User: What surface does this 81-residue minibinder cover on its target, an MmcQ/YjbR family DNA-binding protein from Bacillota?

Target: MENTEICAYATTLPNAKTDYKAEWGANRLLLDDKMFGLLGTNKVGTRILTLKLLPEDGELLREQYEAITPGYYMNKTHWNSIDLSSDQVSDELIKKMIDTSYYLILKSLTKKRQQEIADGINRGHSS

Starting binder: QKLLSAEDYAKTKEKMHELVGEFMVNGTTDQAEEVKEAIKKYISEENASRLIELVIEAMKEDKSPLKIDKEVEDFLDEISQ

The two are predicted to dock like this:
Amino acid sequence: MENTEICAYATTLPNAKTDYKAEWGANRLLLDDKMFGLLGTNKVGTRILTLKLLPEDGELLREQYEAITPGYYMNKTHWNSIDLSSDQVSDELIKKMIDTSYYLILKSLTKKRQQEIADGINRGHSS
Amino acid sequence: QKLLSAEDYAKTKEKMHELVGEFMVNGTTDQAEEVKEAIKKYISEENASRLIELVIEAMKEDKSPLKIDKEVEDFLDEISQ
Repeated sequence: MENTEICAYATTLPNAKTDYKAEWGANRLLLDDKMFGLLGTNKVGTRILTLKLLPEDGELLREQYEAITPGYYMNKTHWNSIDLSSDQVSDELIKKMIDTSYYLILKSLTKKRQQEIADGINRGHSS
Repeated sequence: QKLLSAEDYAKTKEKMHELVGEFMVNGTTDQAEEVKEAIKKYISEENASRLIELVIEAMKEDKSPLKIDKEVEDFLDEISQ
């Protein structure tokens, strides 16, 4: 799955956007300016997508997939990195993991903000 | 030897990753004091304060997580001597 495809998929999620952070050489997947994914490279230049999961789900995926490892530079309990140069993780699984990470960040927002997003307030920012 | 133990080295890095991760996700440093308290037992209060200040400054300068991790490692390597 290419970087442009990952970013395009992420922006289909309600109120989600992406940007490119030149200082990091990475794309951010954002909901209300909170990051739910980081699309970049590791120390050796391998393309990676780092996403939030429940700790138990991350452990299960890492047992099944060598291409999934604890998150680089982040809380390793929740954050996991997908080696995008590997064919081991399907595009369908990547999309499910993006959905899960998005939902975990959505749950971290205020109850009022979660309701606004669910009600389809997409065109405007009240505050 | 006057080296920081390998275990304390690793625990300090892990705690610093919590602070860097908070900044990446939320743009905040609210955990800075909690992280400082946690690491001072590994590297001393003076070194903990200096490391926290170093990392916060690097994040405010918008340095990449890779570069910040290297600065943490260089700091820990230096105090291990």

Expert: It covers aromatic and nonpolar target residues, Trp24, Met35, Tyr73, Met74 and Trp79, along with charged ones such as Lys21 and Lys43. The binder meets them with helix 1, helix 4 and the loop before helix 4. All structures and outcomes here are computed predictions about the interface, not measurements.

User: Does E14D+M59L+L66I push the binder's affinity up or down?

Expert: Neither direction, the prediction suggests. Binder Asp14 gains contact with target Lys76, while Ile66 keeps target Tyr73 but loses Lys43. Binder position 59 makes no steady contact either way. The starting design remains the incumbent, the best so far.

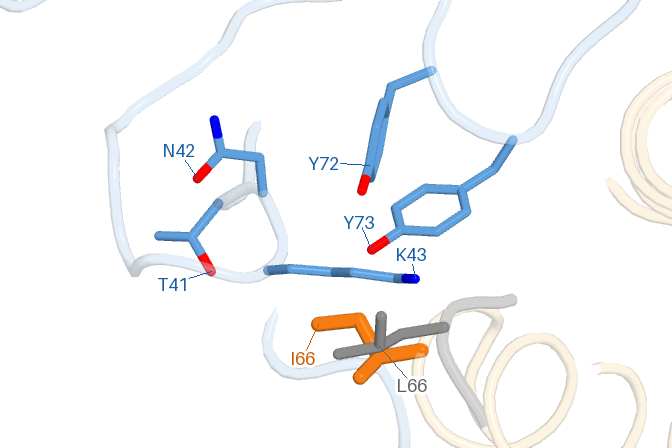
L66I near target Lys43 and Tyr73, with the old side chain gray, the new one orange and target residues blue. The close-ups each come from a single predicted structure, whose polar contacts are dashed; some don't hold up in repeat predictions, and the text doesn't count them.

User: If the binder carries V20M, does binding get stronger?

Expert: Yes, it is predicted to get much stronger, and this mutant becomes the incumbent. Valine and methionine at this helix 1 position both only graze target Tyr73, so direct contact doesn't explain the gain. Elsewhere, binder Met24 now reaches that tyrosine, and Asp62 gains a backbone hydrogen bond to target Trp24 and stops pressing against the like-charged Glu23. Binder Asp69 loses its salt bridge to target Lys43. Methionine may help indirectly, by adjusting how the binder sits.

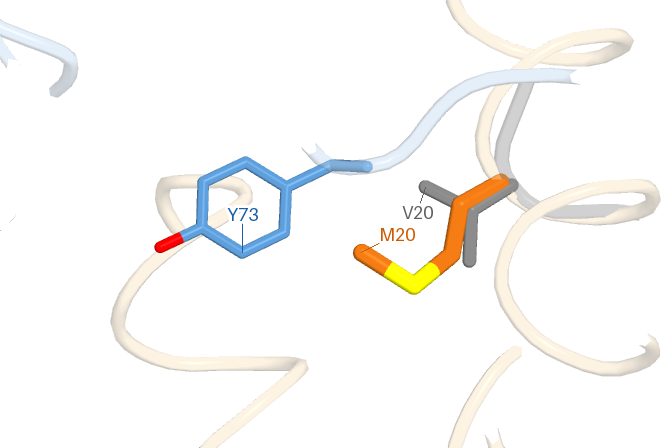
V20M beside target Tyr73.

User: Is M24F+D62L+P65M good or bad news for binding?

Expert: Very bad news, as modelled: no reliable bound arrangement emerges. In the incumbent, Met24 and Pro65 both lie against target Trp24 and Tyr73, and Asp62 forms a salt bridge with target Lys21. Leucine cannot keep that bridge, and the other changes reshape the nonpolar contact, but their effects can't be separated.

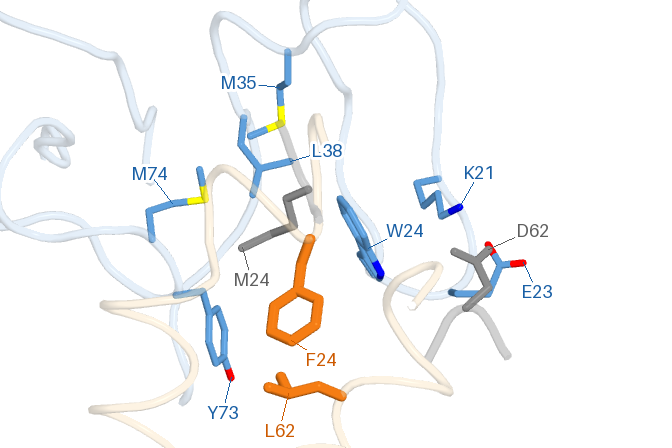
M24F and D62L with target Lys21, Trp24, Met35 and Tyr73.

User: Summarise the binding consequence of L66G.

Expert: Essentially unaltered predicted binding. Leu66, on binder helix 4, rests against target Lys43 and Tyr73, whereas glycine only skims the tyrosine. Those leucine contacts apparently contribute little. The incumbent stays.

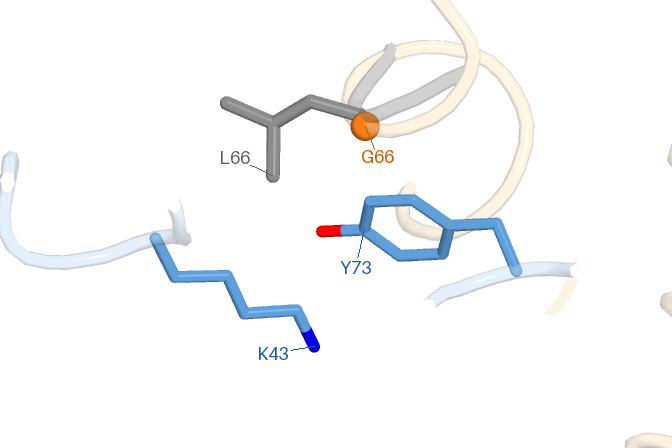
L66G near target Lys43 and Tyr73.

User: Rank M20V+N26Y+P65Y against the incumbent: which binds more strongly?

Expert: The incumbent, by a wide predicted margin, and the mutant can't be placed with confidence. It undoes the helpful Met20, replaces the binder asparagine that hydrogen-bonds to target Lys34, and puts a large ring where compact Pro65 meets target Trp24 and Tyr73. Any of these could contribute.

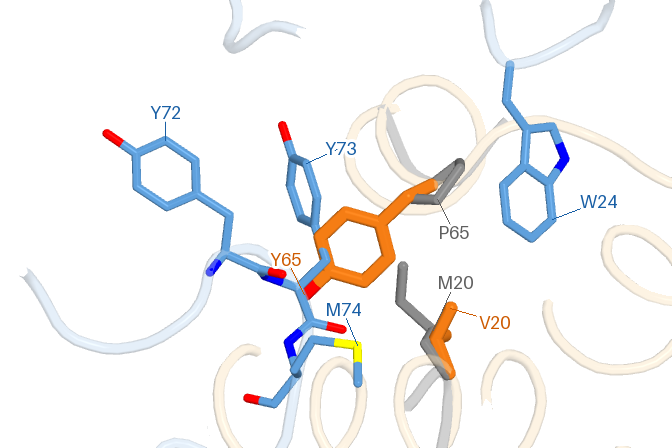
P65Y and M20V laid onto the earlier design's pose, near target Trp24 and Tyr73.

User: Does N26D move affinity up or down?

Expert: Neither, it seems from the model, so the change isn't kept. Binder Asn26, on helix 1, hydrogen-bonds to target Lys34. Aspartate simply rests against that lysine, forming no salt bridge despite the opposite charges.

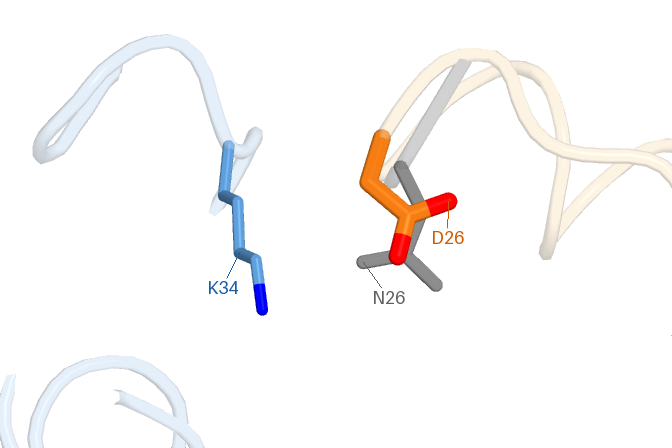
N26D beside target Lys34.

User: Would H17Y+V25E+L66I strengthen binding?

Expert: No, it is expected to weaken instead. Binder Tyr17 adds contact with target Lys76, and Ile66 keeps leucine's partners. Binder Glu25 retains valine's backbone hydrogen bond to target Met35 and its contact with Trp79, adding Ile105 and a salt bridge to Lys52. The cost of putting a charge among nonpolar groups may outweigh the added contacts, though this mutant doesn't isolate V25E.

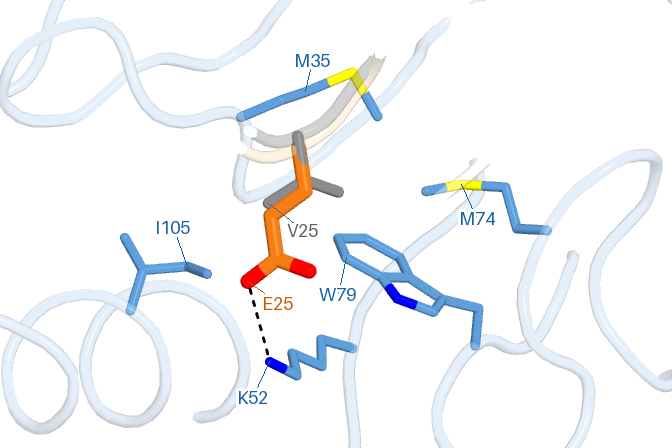
V25E among target Met35, Lys52, Trp79 and Ile105.

User: What sort of news is D69G for binding?

Expert: Bad news, with a large predicted loss. Asp69, on binder helix 4, leans on target Tyr73, which glycine hardly reaches. Binder Met24 also loses target Met35, and binder Lys63 loses its backbone hydrogen bond to target Trp24. Flexible glycine may loosen the helix as well as removing a contact.

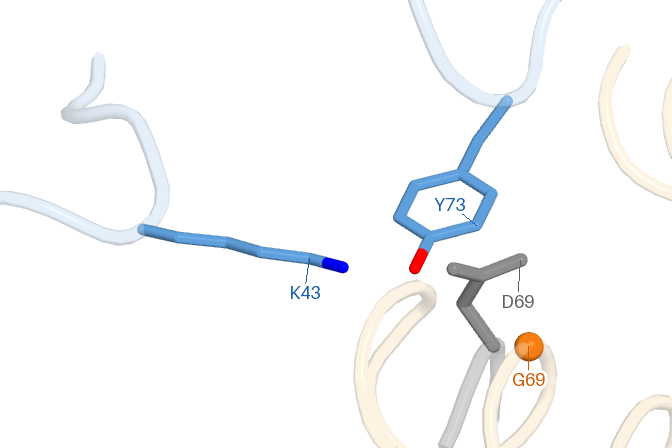
D69G near target Lys43 and Tyr73.

User: Sum up what V25L does to binding.

Expert: Sharply reduced binding is predicted, with no dependable complex. Val25, on binder helix 1, sits against target Trp79 while its backbone bonds to that of target Met35. Leucine is also nonpolar but is longer and branches further out, which suggests that shape matters here.

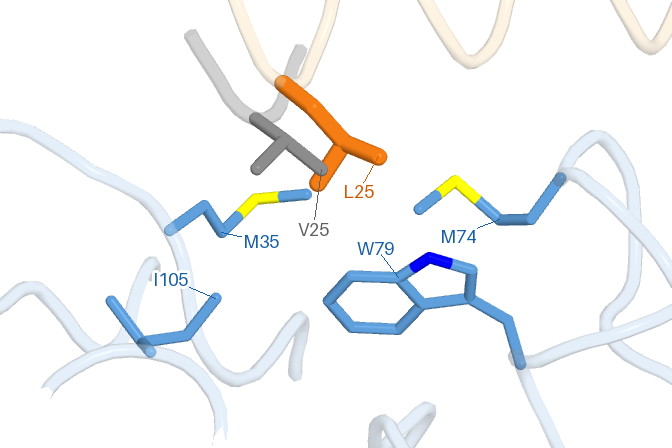
V25L among target Met35, Met74, Trp79 and Ile105.

User: Which binds more strongly, E14D+E18D+N26D or the incumbent?

Expert: The mutant appears stronger in the prediction, and all three helix 1 changes carry forward. Binder Glu18 only rests against target Asn75, while the shorter Asp18 also hydrogen-bonds to it. Binder position 14 still just brushes target Lys76, Asp26 touches target Lys34 without asparagine's hydrogen bond, and Met24 loses target Met35. The new bond is a plausible reason, especially as N26D alone makes little difference, but E18D isn't isolated.

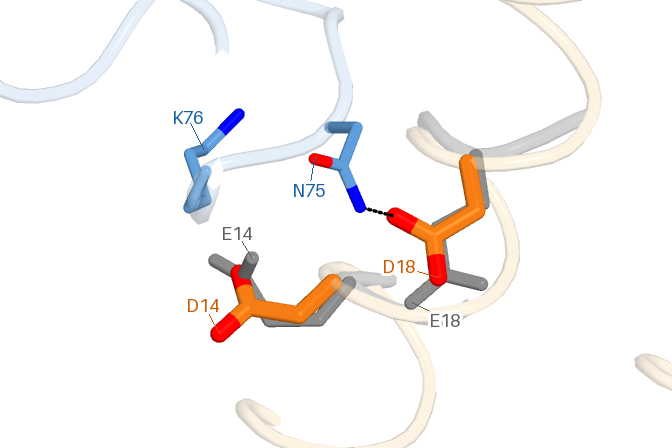
E18D and E14D beside target Asn75 and Lys76.

User: From this incumbent, does D18T+M24Y+D62A send affinity up or down?

Expert: Far down, in the model, with no trustworthy placement. The binder gives up the aspartates that pair with target Asn75 and Lys21, and a rigid ring replaces flexible Met24 among target Trp24, Tyr73 and Met74. Lost polar contacts and crowding are both possible causes.

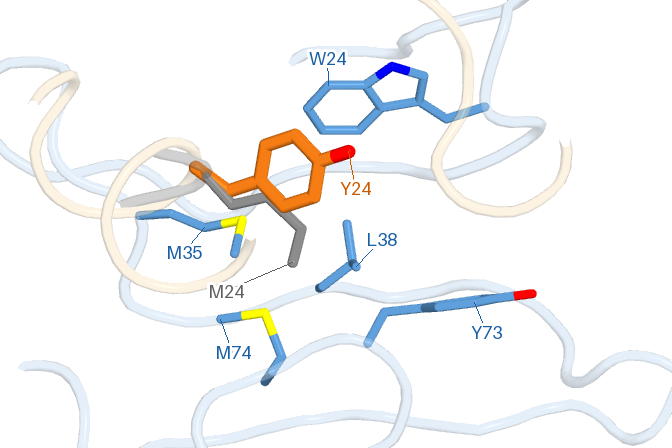
M24Y among target Trp24, Met35, Tyr73 and Met74.

User: With D14N+D18Y+D69Y, does the binder hold on more tightly?

Expert: No, predicted binding is far weaker, and the binder's position becomes uncertain. Its Asp14 has only a glancing contact to lose, but Asp18 and Asp69 sit directly against target Asn75 and Tyr73, respectively. Tyrosine may be too bulky at either site.

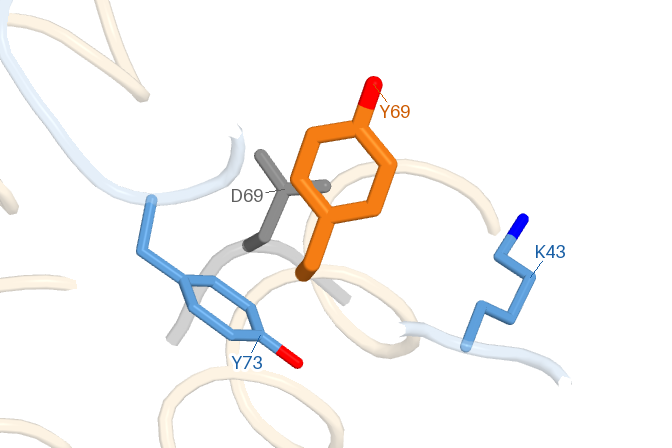
D69Y near target Lys43 and Tyr73.

User: Is V25W+K63H+D69Y good or bad news?

Expert: Very bad news for predicted binding, with no convincing complex. Tryptophan is much larger than binder Val25, where even leucine fares poorly, so crowding near target Trp79 is plausible. However, the other changes alter binder residues that contact target Trp24 and Tyr73, so none can take the blame alone.

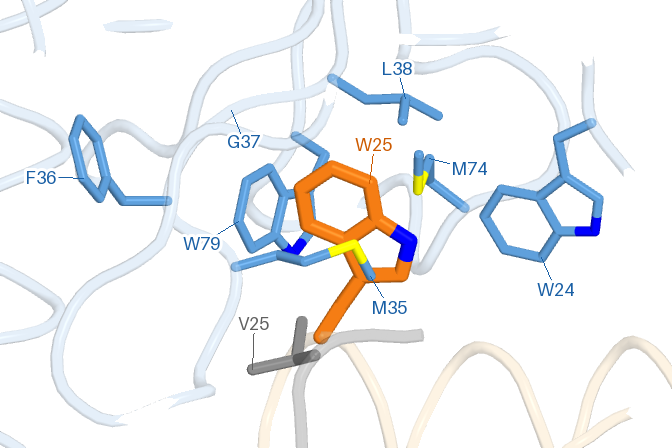
V25W among target Trp24, Met35, Met74 and Trp79.

User: What is the binding consequence of D69Y alone?

Expert: Greatly reduced binding in the model, again without a reliable placement. This change is therefore enough for a loss like those of the previous two mutants, though that doesn't clear its companions. With glycine also unfavorable, binder position 69 seems to need a modest side chain against target Tyr73, and perhaps the negative charge too.

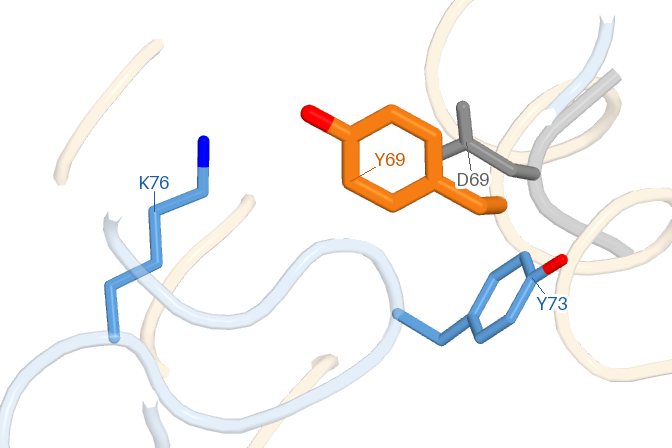
D69Y near target Tyr73 and Lys76.

User: How does K63I rank against the incumbent?

Expert: They look equivalent in predicted binding, so the incumbent stays. Lys63, in the binder's loop, makes a backbone hydrogen bond to target Trp24, which isoleucine scarcely touches. A salt bridge appears between binder Glu73 and target Lys43 and may compensate.

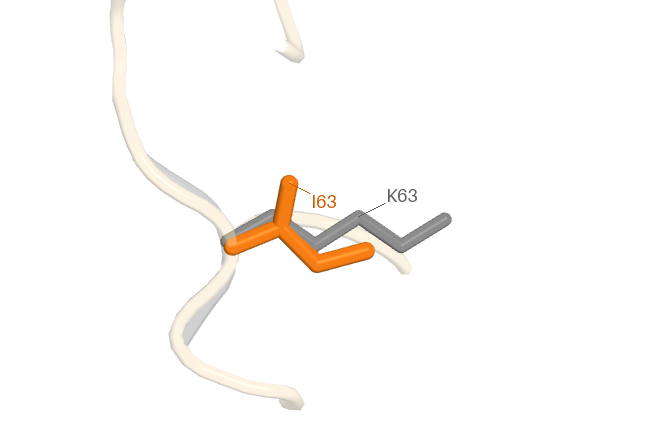
K63I, with no target residue close enough to be drawn.

User: Does H17D raise or lower affinity?

Expert: Neither, as computed, and it isn't kept. His17, on binder helix 1, lies against target Tyr73 and Met74 and hydrogen-bonds to Lys76. Aspartate keeps these partners and forms a salt bridge with the lysine, apparently an even trade of polar interactions.

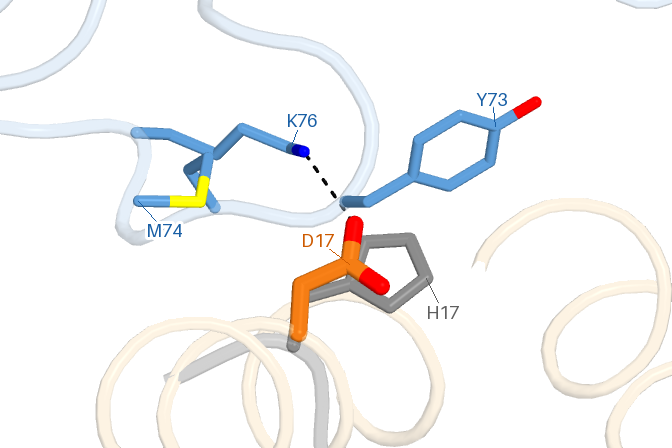
H17D beside target Tyr73, Met74 and Lys76.

User: Would binding get stronger with L66Y?

Expert: No, it is expected to stay about the same, leaving the incumbent in place. Both leucine and tyrosine rest against target Lys43. Since glycine is tolerated too, side-chain size seems to matter little at binder position 66.

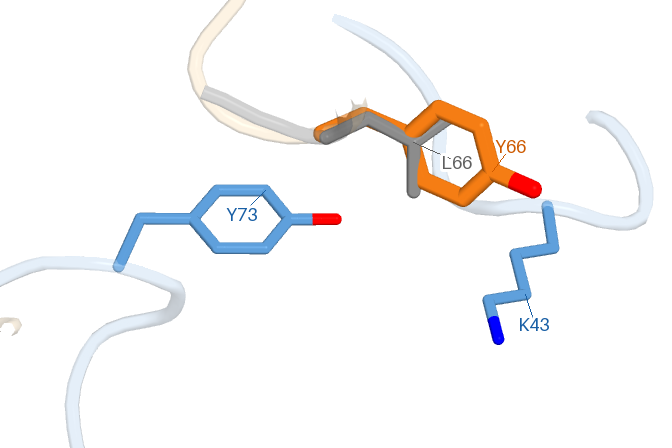
L66Y near target Lys43 and Tyr73.

User: What sort of news is G21W+D62N+E73W?

Expert: Bad news: predicted binding falls steeply, and no clear docking arrangement remains. Gly21, on binder helix 1, lightly touches target Tyr73 and Met74, where tryptophan may not fit. Binder Asn62 also lacks the charge to pair with target Lys21, while binder Glu73 has no steady contact to lose. The individual effects remain unresolved.

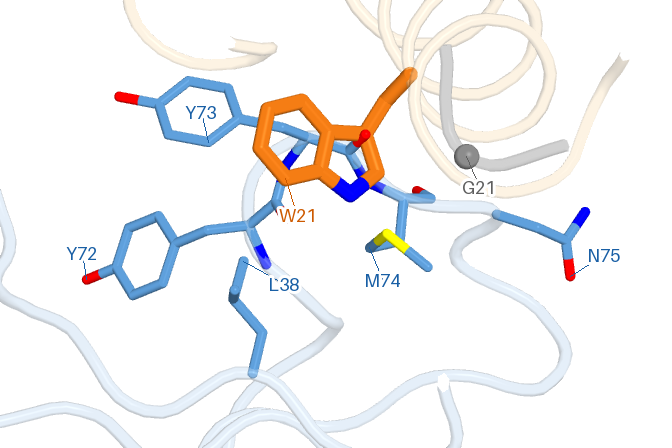
G21W laid onto the earlier design's pose, near target Tyr73, Met74 and Asn75.

User: Summarise the effect of V25D on binding.

Expert: Much reduced predicted binding, with no credible bound position. Aspartate is close to valine in size but brings a charge to a site beside target Trp79 and Met35. The earlier mutant containing Glu25 does stay docked, perhaps because that longer side chain reaches target Lys52.

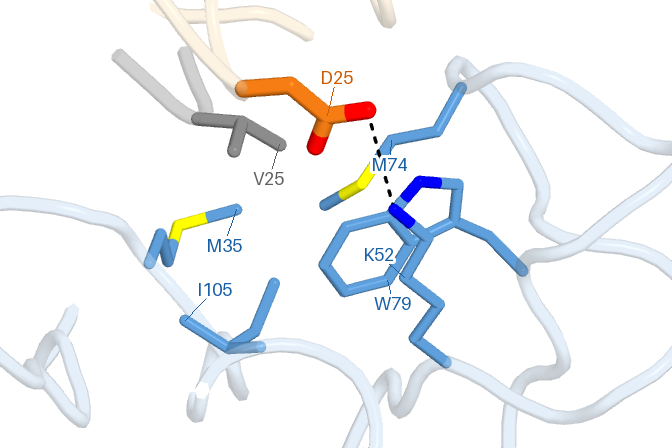
V25D among target Met35, Lys52, Trp79 and Ile105.

User: Which design is best overall?

Expert: The one carrying E14D+E18D+V20M+N26D. It is predicted to bind far better than the start, and its interface is modelled with confidence.

Final binder: QKLLSAEDYAKTKDKMHDLMGEFMVDGTTDQAEEVKEAIKKYISEENASRLIELVIEAMKEDKSPLKIDKEVEDFLDEISQ

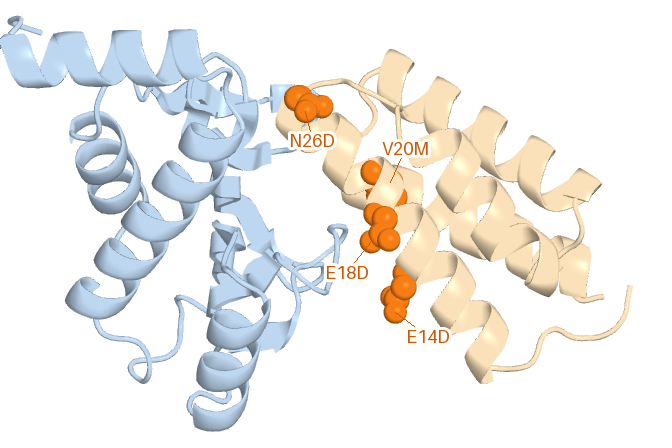
The whole final complex, with the target pale blue, the binder pale orange and side chains that differ from the start as orange spheres.

User: What does this target want from a binder?

Expert: On binder helix 1, the predictions favor a compact, nonpolar valine at 25, against target Trp79 and backbone-bonded to Met35. They also favor methionine at binder position 20, despite its slight direct contact. On helix 4, they favor Asp69 against target Tyr73.

The best design also keeps Met24 and Pro65 against target Trp24 and Tyr73, a tiny Gly21, and Asp18 and Asp62 paired with target Asn75 and Lys21. The evidence for these comes only from combined changes, so it is less certain. Binder positions 17, 26, 63 and 66 each accept at least one alternative with little effect.

The predictions argue against leucine or aspartate at binder position 25, glycine or tyrosine at 69 and, more tentatively, bulky replacements at 21, 24 and 65. Overall, they favor a closely fitted nonpolar center accompanied by short polar side chains.